# Designing a minibinder for archaeal signal peptidase I

The target is signal peptidase I from Archaea: MEVLKGNFNEGNEKHRGWIIGHFIDEKSPFHSKDFEIKWGRYKKGDSKISIGKNLKSETLTIMIHGRLKIIFPEYKKTFILDKEGDYLFFPKNISHSWVAEEDCMIIGIRWPSIPNDQKIV

The starting binder: HPLTQEEQDKLDILQYYQNLYKKQIEKRRQVQEAKEQGQMDPEEAQQEIDDLDDQIARTAEMIQKFKELLQ

In silico complex, binder last:
């Protein structure tokens, strides 16, 4: 396998911004069962259209720029990520969603990368 | 009287569900239109409409729940 250069702003719509994980072709260097990564570019007003829950994986969201509100209906809490380097970790089995209050760039990481781990609540 | 953080969090969640409801209704309308115009397989379209109807009902329940929590 050789060194690769590319740009994740191109051609990543197939997995809704998820660029590394179990769902990538096994021959690709971006296939992984250990973790999955999202290249999340959002426009102001974008939101997750469903409440989601990861049954076994844990999540780390890292803010690069913008303003993102993450909500946890079961805990009745919200968190704002709006400074470069802001992060939010949340454990498995917690209902969550998000709203982009400004144009955003975030990196999302979930581990491990497991087929069928996401449920709509 | 200013809202406490807990009240603000609940209000934020209510507003999220209200906006989600609007998006789900619009998505349902778009899928129905695509089905009627032959732009989508009719059985797949109907399944998505049925799924959206379930989600819309749940979203409405959550809207009511959070309105009550803010009383």
């Amino acid at each position: 396998m050789e060194v690769l250069k590319g740009n994740f702003n191109e051609g990543n719509e197939k997995h809704r911004g998820w660029i590394i994980g179990h769902f990538i072709d096994e021959k690709s260097p971006f296939h992984s069962k250990d973790f999955e990564i999202k290249w999340g570019r959002y426009k102001k007003g974008d939101s997750k259209i469903s409440i989601g829950k990861n049954l076994k994986s844990e999540t780390l969201t890292i803010m690069i720029h913008g303003r993102l509100k993450i909500i946890f209906p079961e805990y009745k809490k919200t968190f704002i990520l709006d400074k470069e380097g802001d992060y939010l970790f949340f454990p498995k089995n917690i209902s969550h969603s998000w709203v982009a209050e400004e144009d955003c760039m975030i990196i999302g990481i979930r581990w491990p990368s497991i087929p069928n781990d996401q449920k709509i609540v | 009287h200013p809202l406490t953080q807990e009240e603000q969090d609940k209000l934020d969640i209510l507003q999220y569900y209200q906006n989600l409801y609007k998006k789900q209704i619009e998505k349902r309308r778009q899928v129905q239109e695509a089905k009627e115009q032959g732009q989508m397989d009719p059985e797949e379209a109907q399944q998505e409409i049925d799924d959206l109807d379930d989600q819309i009902a749940r979203t409405a329940e959550m809207i009511q729940k959070f309105k009550e929590l803010l009383q």

All structures and binding changes here are computer predictions rather than measurements.

## Y16A, Y17H, L20V and L69F

Should I prioritize these edits when choosing which binders to make?

No, predicted binding falls far below that of the starting design, which remains the running best. The binder's Y16, on its first helix, lies against target I51, I71, S97 and V99 and hydrogen-bonds to S97 and the K48 backbone. Binder Y17 meets target I51 and P73, L20 meets I49, and second-helix L69 meets K76. The candidate cannot be placed reliably, perhaps because it gives up too much nonpolar surface.

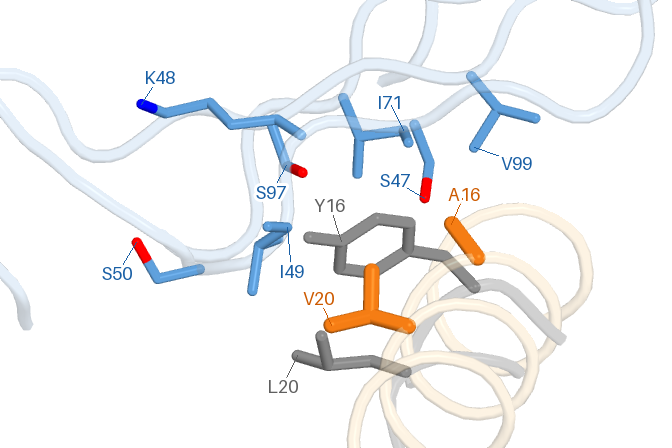
Y16A and L20V near target I49, I71 and V99, with old side chains gray, new ones orange and target residues blue. Each close-up shows one of several predicted models, with close polar atoms joined by dashes; a bond that most other predictions lack is treated as absent in the text.

## D12W, Y17W, K23L and Q24W

Would ordering this candidate give me a better binder than I have now?

No, a much worse one is predicted, with no dependable placement. Binder D12 forms a salt bridge with target K69 and a hydrogen bond to T78, while binder K23 bonds to target S47 and the G45 backbone. Their replacements cannot reproduce this polar network, and the tryptophans add considerable bulk. Either could contribute.

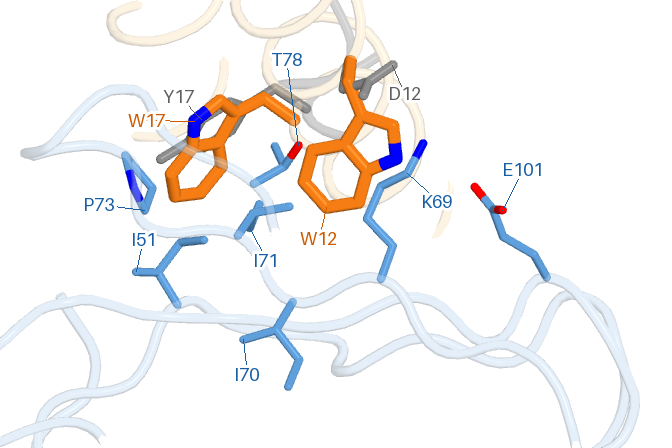
D12W and Y17W, overlaid on the earlier pose, near target I51, K69, P73 and T78.

## E6D, D12E, I13E and Y17V

Is this set affinity-enhancing, affinity-reducing or affinity-neutral?

Strongly affinity-reducing, by prediction, and the binding position becomes uncertain. Binder E6 has no steady contact to lose, but I13 rests against target P73, K76 and T78. A charge there may be costly to bury, although lengthening binder D12 or shrinking Y17 could also matter.

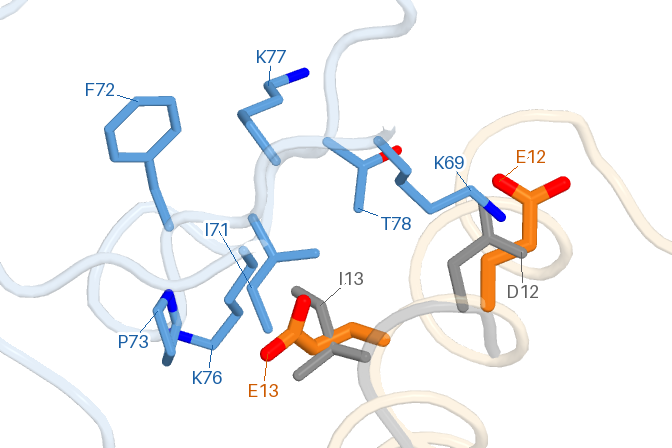
I13E and D12E, overlaid on the earlier pose, near target K69, P73, K76 and T78.

## E6D, I13M, Y16W and L69F

Do these edits sacrifice binding strength?

Yes, a great deal of predicted strength is sacrificed, and no trustworthy complex emerges. Binder positions 13, 16 and 69 all touch the target and all receive hydrophobic side chains, which suggests that shape matters as well as hydrophobicity.

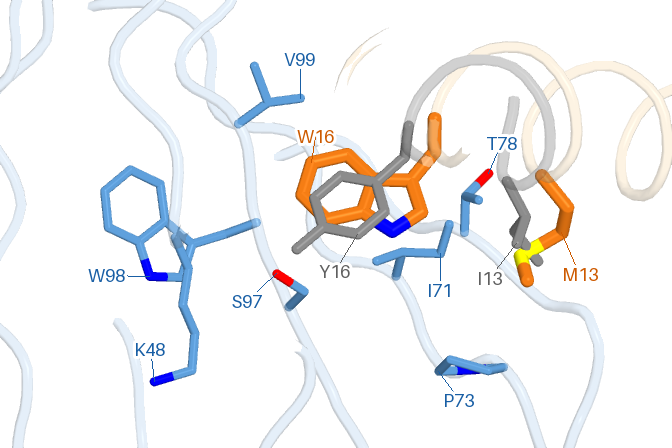
Y16W and I13M near target I71, P73, T78 and V99.

## D9W

Assume D9W is introduced. Is binding predicted to drop?

Yes, steeply, and this edit alone leaves the binder without a reliable placement. Binder D9 lies against target K77 and hydrogen-bonds to T78. A large, uncharged indole probably fits poorly where a small acid sits beside a lysine.

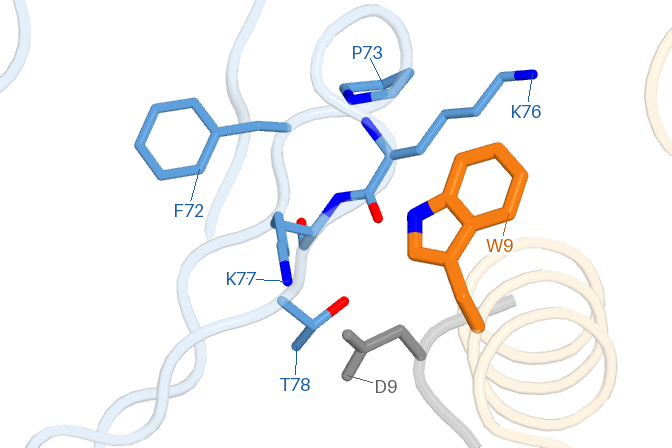
D9W near target K76, K77 and T78.

## L20I and M40R

Should I prioritize this pair?

Yes, predicted binding rises, and this candidate becomes the running best, carrying both edits forward. Binder I20 keeps the leucine's contact with target I49. Around it, binder K23 gains contact with I49, Q24 bonds to the I49 backbone, and I13 reaches target I71. Isoleucine's branching may seat the helix better. Binder position 40, in a loop, has no steady target contact before or after, but the edits are not tested separately.

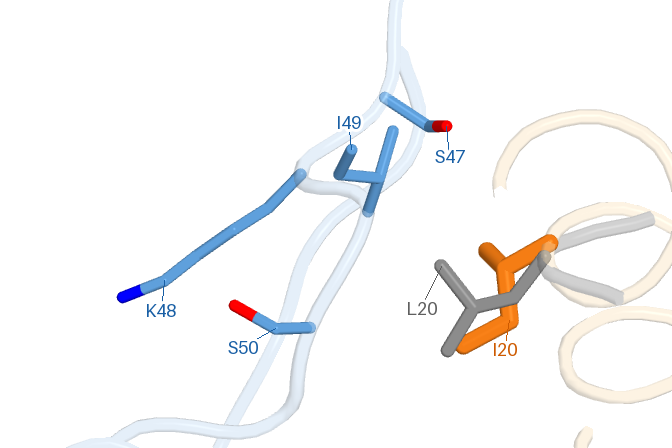
L20I near target S47, K48, I49 and S50.

## F66I

Would ordering F66I give me a better binder than the running best?

No, a far worse one is expected, and its position on the target is unresolved. F66, on the binder's second helix, touches target K76. That modest contact hardly explains so large a loss; the ring may also brace the binder's helices.

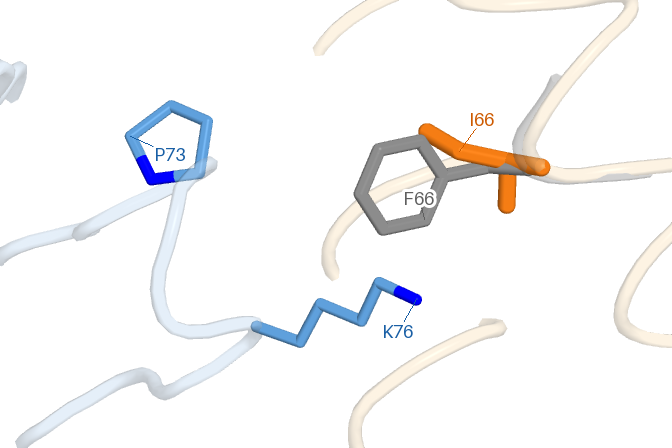
F66I near target P73 and K76.

## I13M, Q24M, R58E and L69Q

Do these edits enhance affinity, reduce it or leave it level?

They sharply reduce predicted affinity, leaving no credible binding arrangement. Methionine cannot make binder Q24's side-chain hydrogen bond to the target I49 backbone, and it reshapes binder position 13 against target I71, K76 and T78. Binder L69 also turns polar beside target K76, while R58 only grazes target V121. No single cause can be picked out.

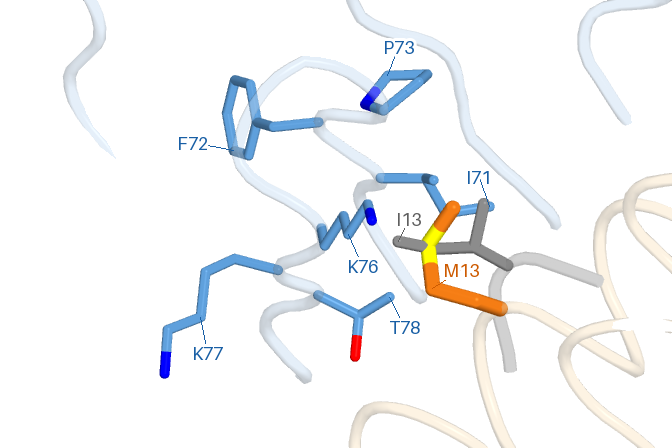
I13M near target I71, K76 and T78.

## I13V, Q24W, K27M and R58W

Does this combination sacrifice binding strength?

Yes, the predicted loss is large, and the complex is uncertain. Valine offers less surface at binder position 13, and Q24's amide is again removed. Binder K27 and R58 merely brush target I49 and V121, and making them hydrophobic evidently does not compensate.

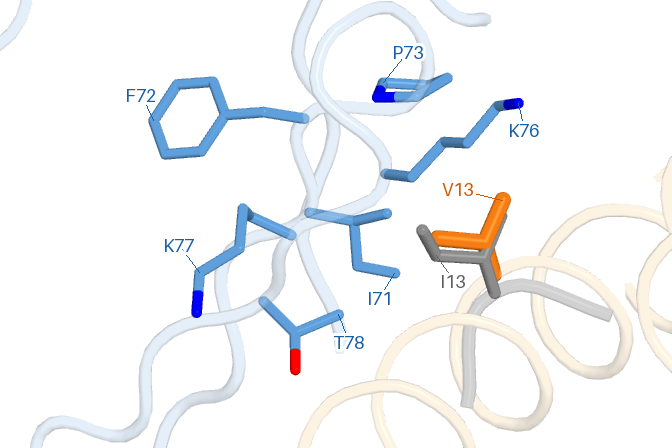
I13V near target I71, K76 and T78.

## Y16T, Y17M, K23R and Q55M

Assume these edits are introduced. Is binding predicted to drop?

No, it is predicted to stay about level, so the running best is unchanged. Binder T16 keeps only I71 of the tyrosine's target partners but adds a hydrogen bond to K69. Binder M17 preserves contact with target I51 and P73. Binder R23 keeps the bond to target S47 and touches D46, losing G45 and I49, while M55 adds target S50 to its I120 contact. Binder D9 loses target K77. The gains and losses seem to cancel.

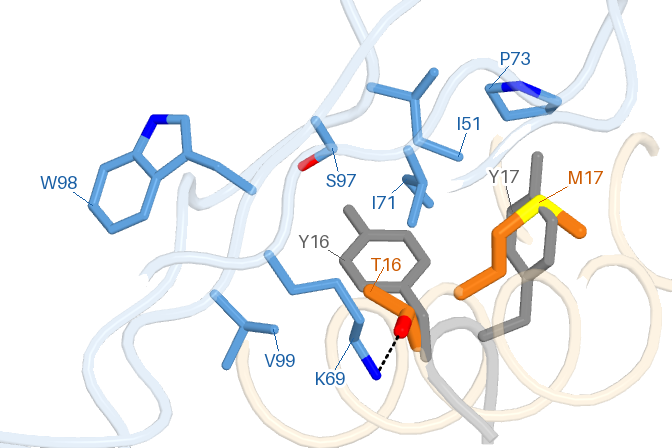
Y16T and Y17M near target I51, K69, I71 and P73.

## I13G, Y17I, Q24L and F66Y

Does this candidate deserve priority?

No, predicted binding falls a long way, and the binder cannot be located with confidence. Glycine removes binder I13's side chain from target I71, K76 and T78 and tends to destabilize helices. Binder Y17's ring and Q24's amide also disappear, so the effect of F66Y cannot be separated out.

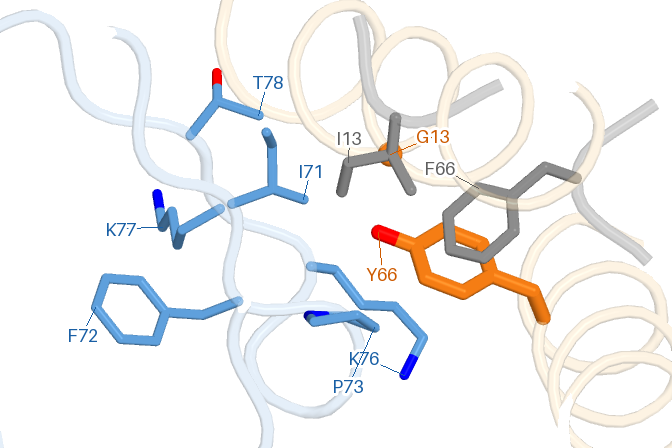
I13G and F66Y near target I71, P73, K76 and T78.

## Y17R and L69Y

Would ordering this pair give me a better binder?

No, a much worse one is predicted, without a well-defined complex. Arginine brings charge to the binder position facing nonpolar target I51 and P73, a plausible mismatch. The larger ring at binder position 69, beside target K76, may contribute too.

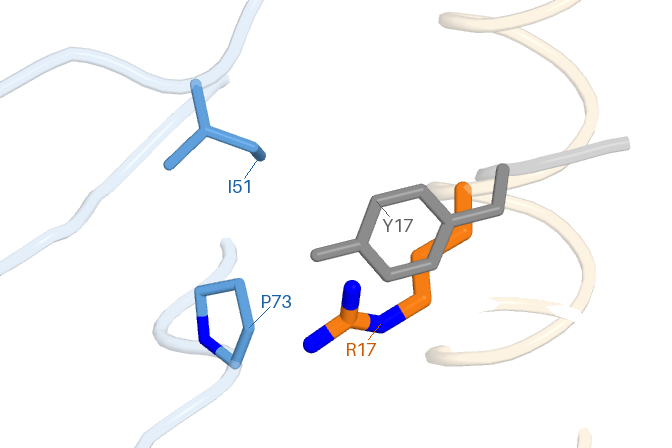
Y17R, overlaid on the earlier pose, near target I51 and P73.

## D9L, D12Q, K23R and R58L

Is this set affinity-enhancing, affinity-reducing or affinity-neutral?

Strongly affinity-reducing in the model, which finds no reliable placement. The binder loses both acids beside target K69, K77 and T78, including the charge needed for the K69 salt bridge. These are likelier causes than K23R, which also appears in the candidate that holds level.

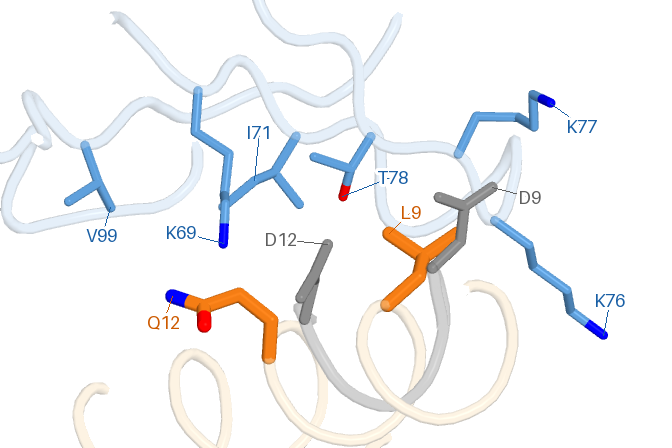
D12Q and D9L near target K69, K77 and T78.

## D12A, I13V, Y16W and I20L

Do these edits cost binding strength?

Yes, predicted strength drops heavily, and the binding position is uncertain. Alanine cannot make binder D12's bonds to target K69 and T78. The other edits reshape the binder's hydrophobic face against target I49, I51 and I71, so several changes may share the blame.

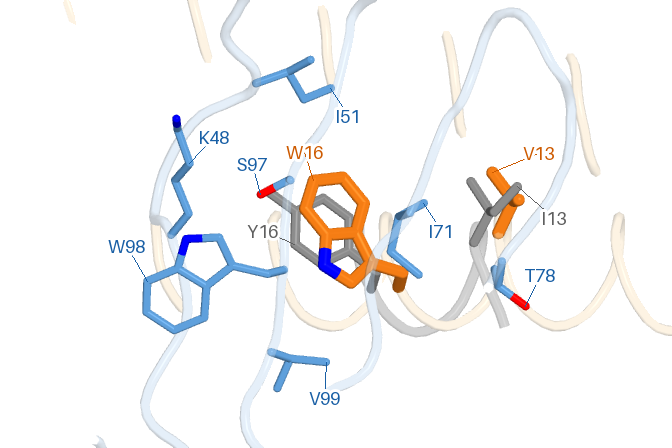
Y16W and I13V near target I51, I71, T78 and V99.

## D9Q, I20L, E43A and Q55L

With these edits in place, is binding predicted to drop?

Yes, it is predicted to drop. Binder Q9 still touches target K77 and bonds to T78, and L20 still meets target I49, while L55 trades target I120 for S50. Binder position 43 has no steady contact. However, binder D12 loses its salt bridge with target K69, and Y16 loses its bond to the target K48 backbone. These indirect losses may explain the decline.

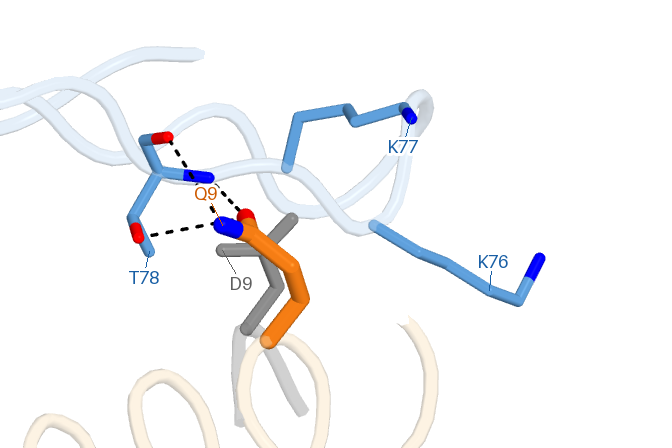
D9Q near target K76, K77 and T78.

## D9S, I20V, K23R and K27R

Should I prioritize making this candidate?

No, predicted binding falls sharply. Binder S9 retains target K77 and T78, though without a negative charge. The smaller binder V20 only skims target I49, R27 no longer reaches it, and Q24 loses its bond to that residue's backbone. Binder R23 keeps target S47 but loses G45. A looser hold on this target loop is a plausible cause.

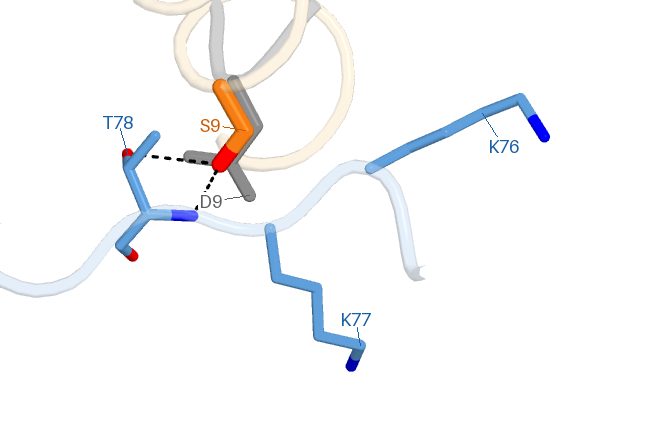
D9S near target K76, K77 and T78.

## Y16F

Would ordering Y16F give me a better binder than I have now?

Yes, a better binder is predicted, and it becomes the running best. Without the hydroxyl, binder position 16 gives up its hydrogen bonds to target S97 and the K48 backbone. The ring keeps its contacts with target I51, I71, S97 and V99 and adds W98. In this largely nonpolar spot, those bonds may not repay the cost of taking a hydroxyl out of water.

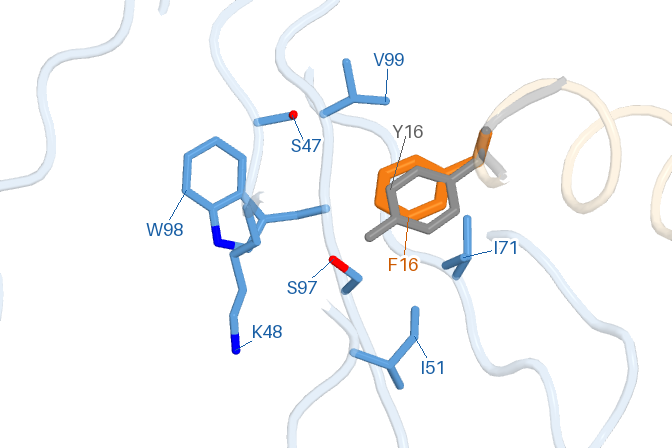
Y16F near target I51, I71, S97, W98 and V99.

## K10L, N19Q, R58H and A60P

Do these edits enhance affinity, reduce it or leave it level?

They enhance predicted affinity, and all four enter the running best. Binder L10 settles against target K76, which K10 only brushes, perhaps because leucine can meet the lysine's hydrocarbon stem without charge repulsion. Binder Q19 lightly touches target G45 and V99 instead of S47, and H58 gives up the arginine's contact with target V121. Binder P60 has no steady contact, though proline may bend the second helix, where F66 shifts from target K76 to P73 and L69 leaves K76. No edit can be credited alone.

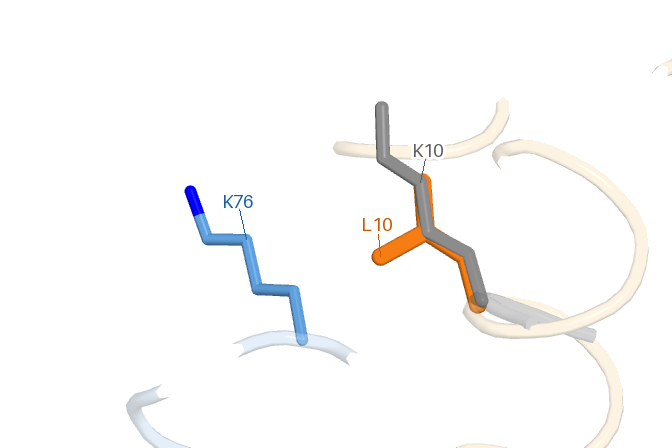
K10L beside target K76.

## The final design

The best design overall carries K10L, Y16F, N19Q, L20I, M40R, R58H and A60P: HPLTQEEQDLLDILQFYQQIYKKQIEKRRQVQEAKEQGQRDPEEAQQEIDDLDDQIAHTPEMIQKFKELLQ

Its interface is confidently modelled, and it is predicted to bind far better than the starting design.

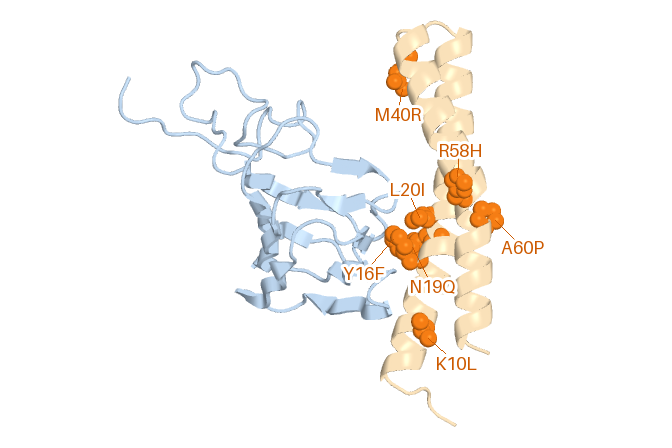
The final complex, with the target pale blue, the binder pale orange and side chains that differ from the start as orange spheres.

## What this target wants from a binder

The predictions favor a first helix with a well-fitted hydrophobic face. Binder F16 lies against target I51, I71 and S97 to V99, flanked by binder I13 against target I71, P73, K76 and T78, and binder I20 against target I49. Phenylalanine outperforms tyrosine at position 16, though threonine is tolerated in one combination. Position 17 covers target I51 and P73 with tyrosine, or with methionine in that same combination. Binder L10 beside target K76 belongs to a favorable group of edits.

Polar binder residues border this face. D9 and D12 pair with target K77 and K69 and both bond to T78, while K23 and Q24 bond to the target loop from G45 to I49. On the binder's second helix, the predictions favor keeping aromatic F66, and Q55 touches target I120.

The clearest edits to avoid are D9W and F66I, each very damaging alone in the model. Replacing D12, I13 or Q24, putting tryptophan at 16 or introducing charge at 17 also accompanies large predicted losses, although always alongside other edits.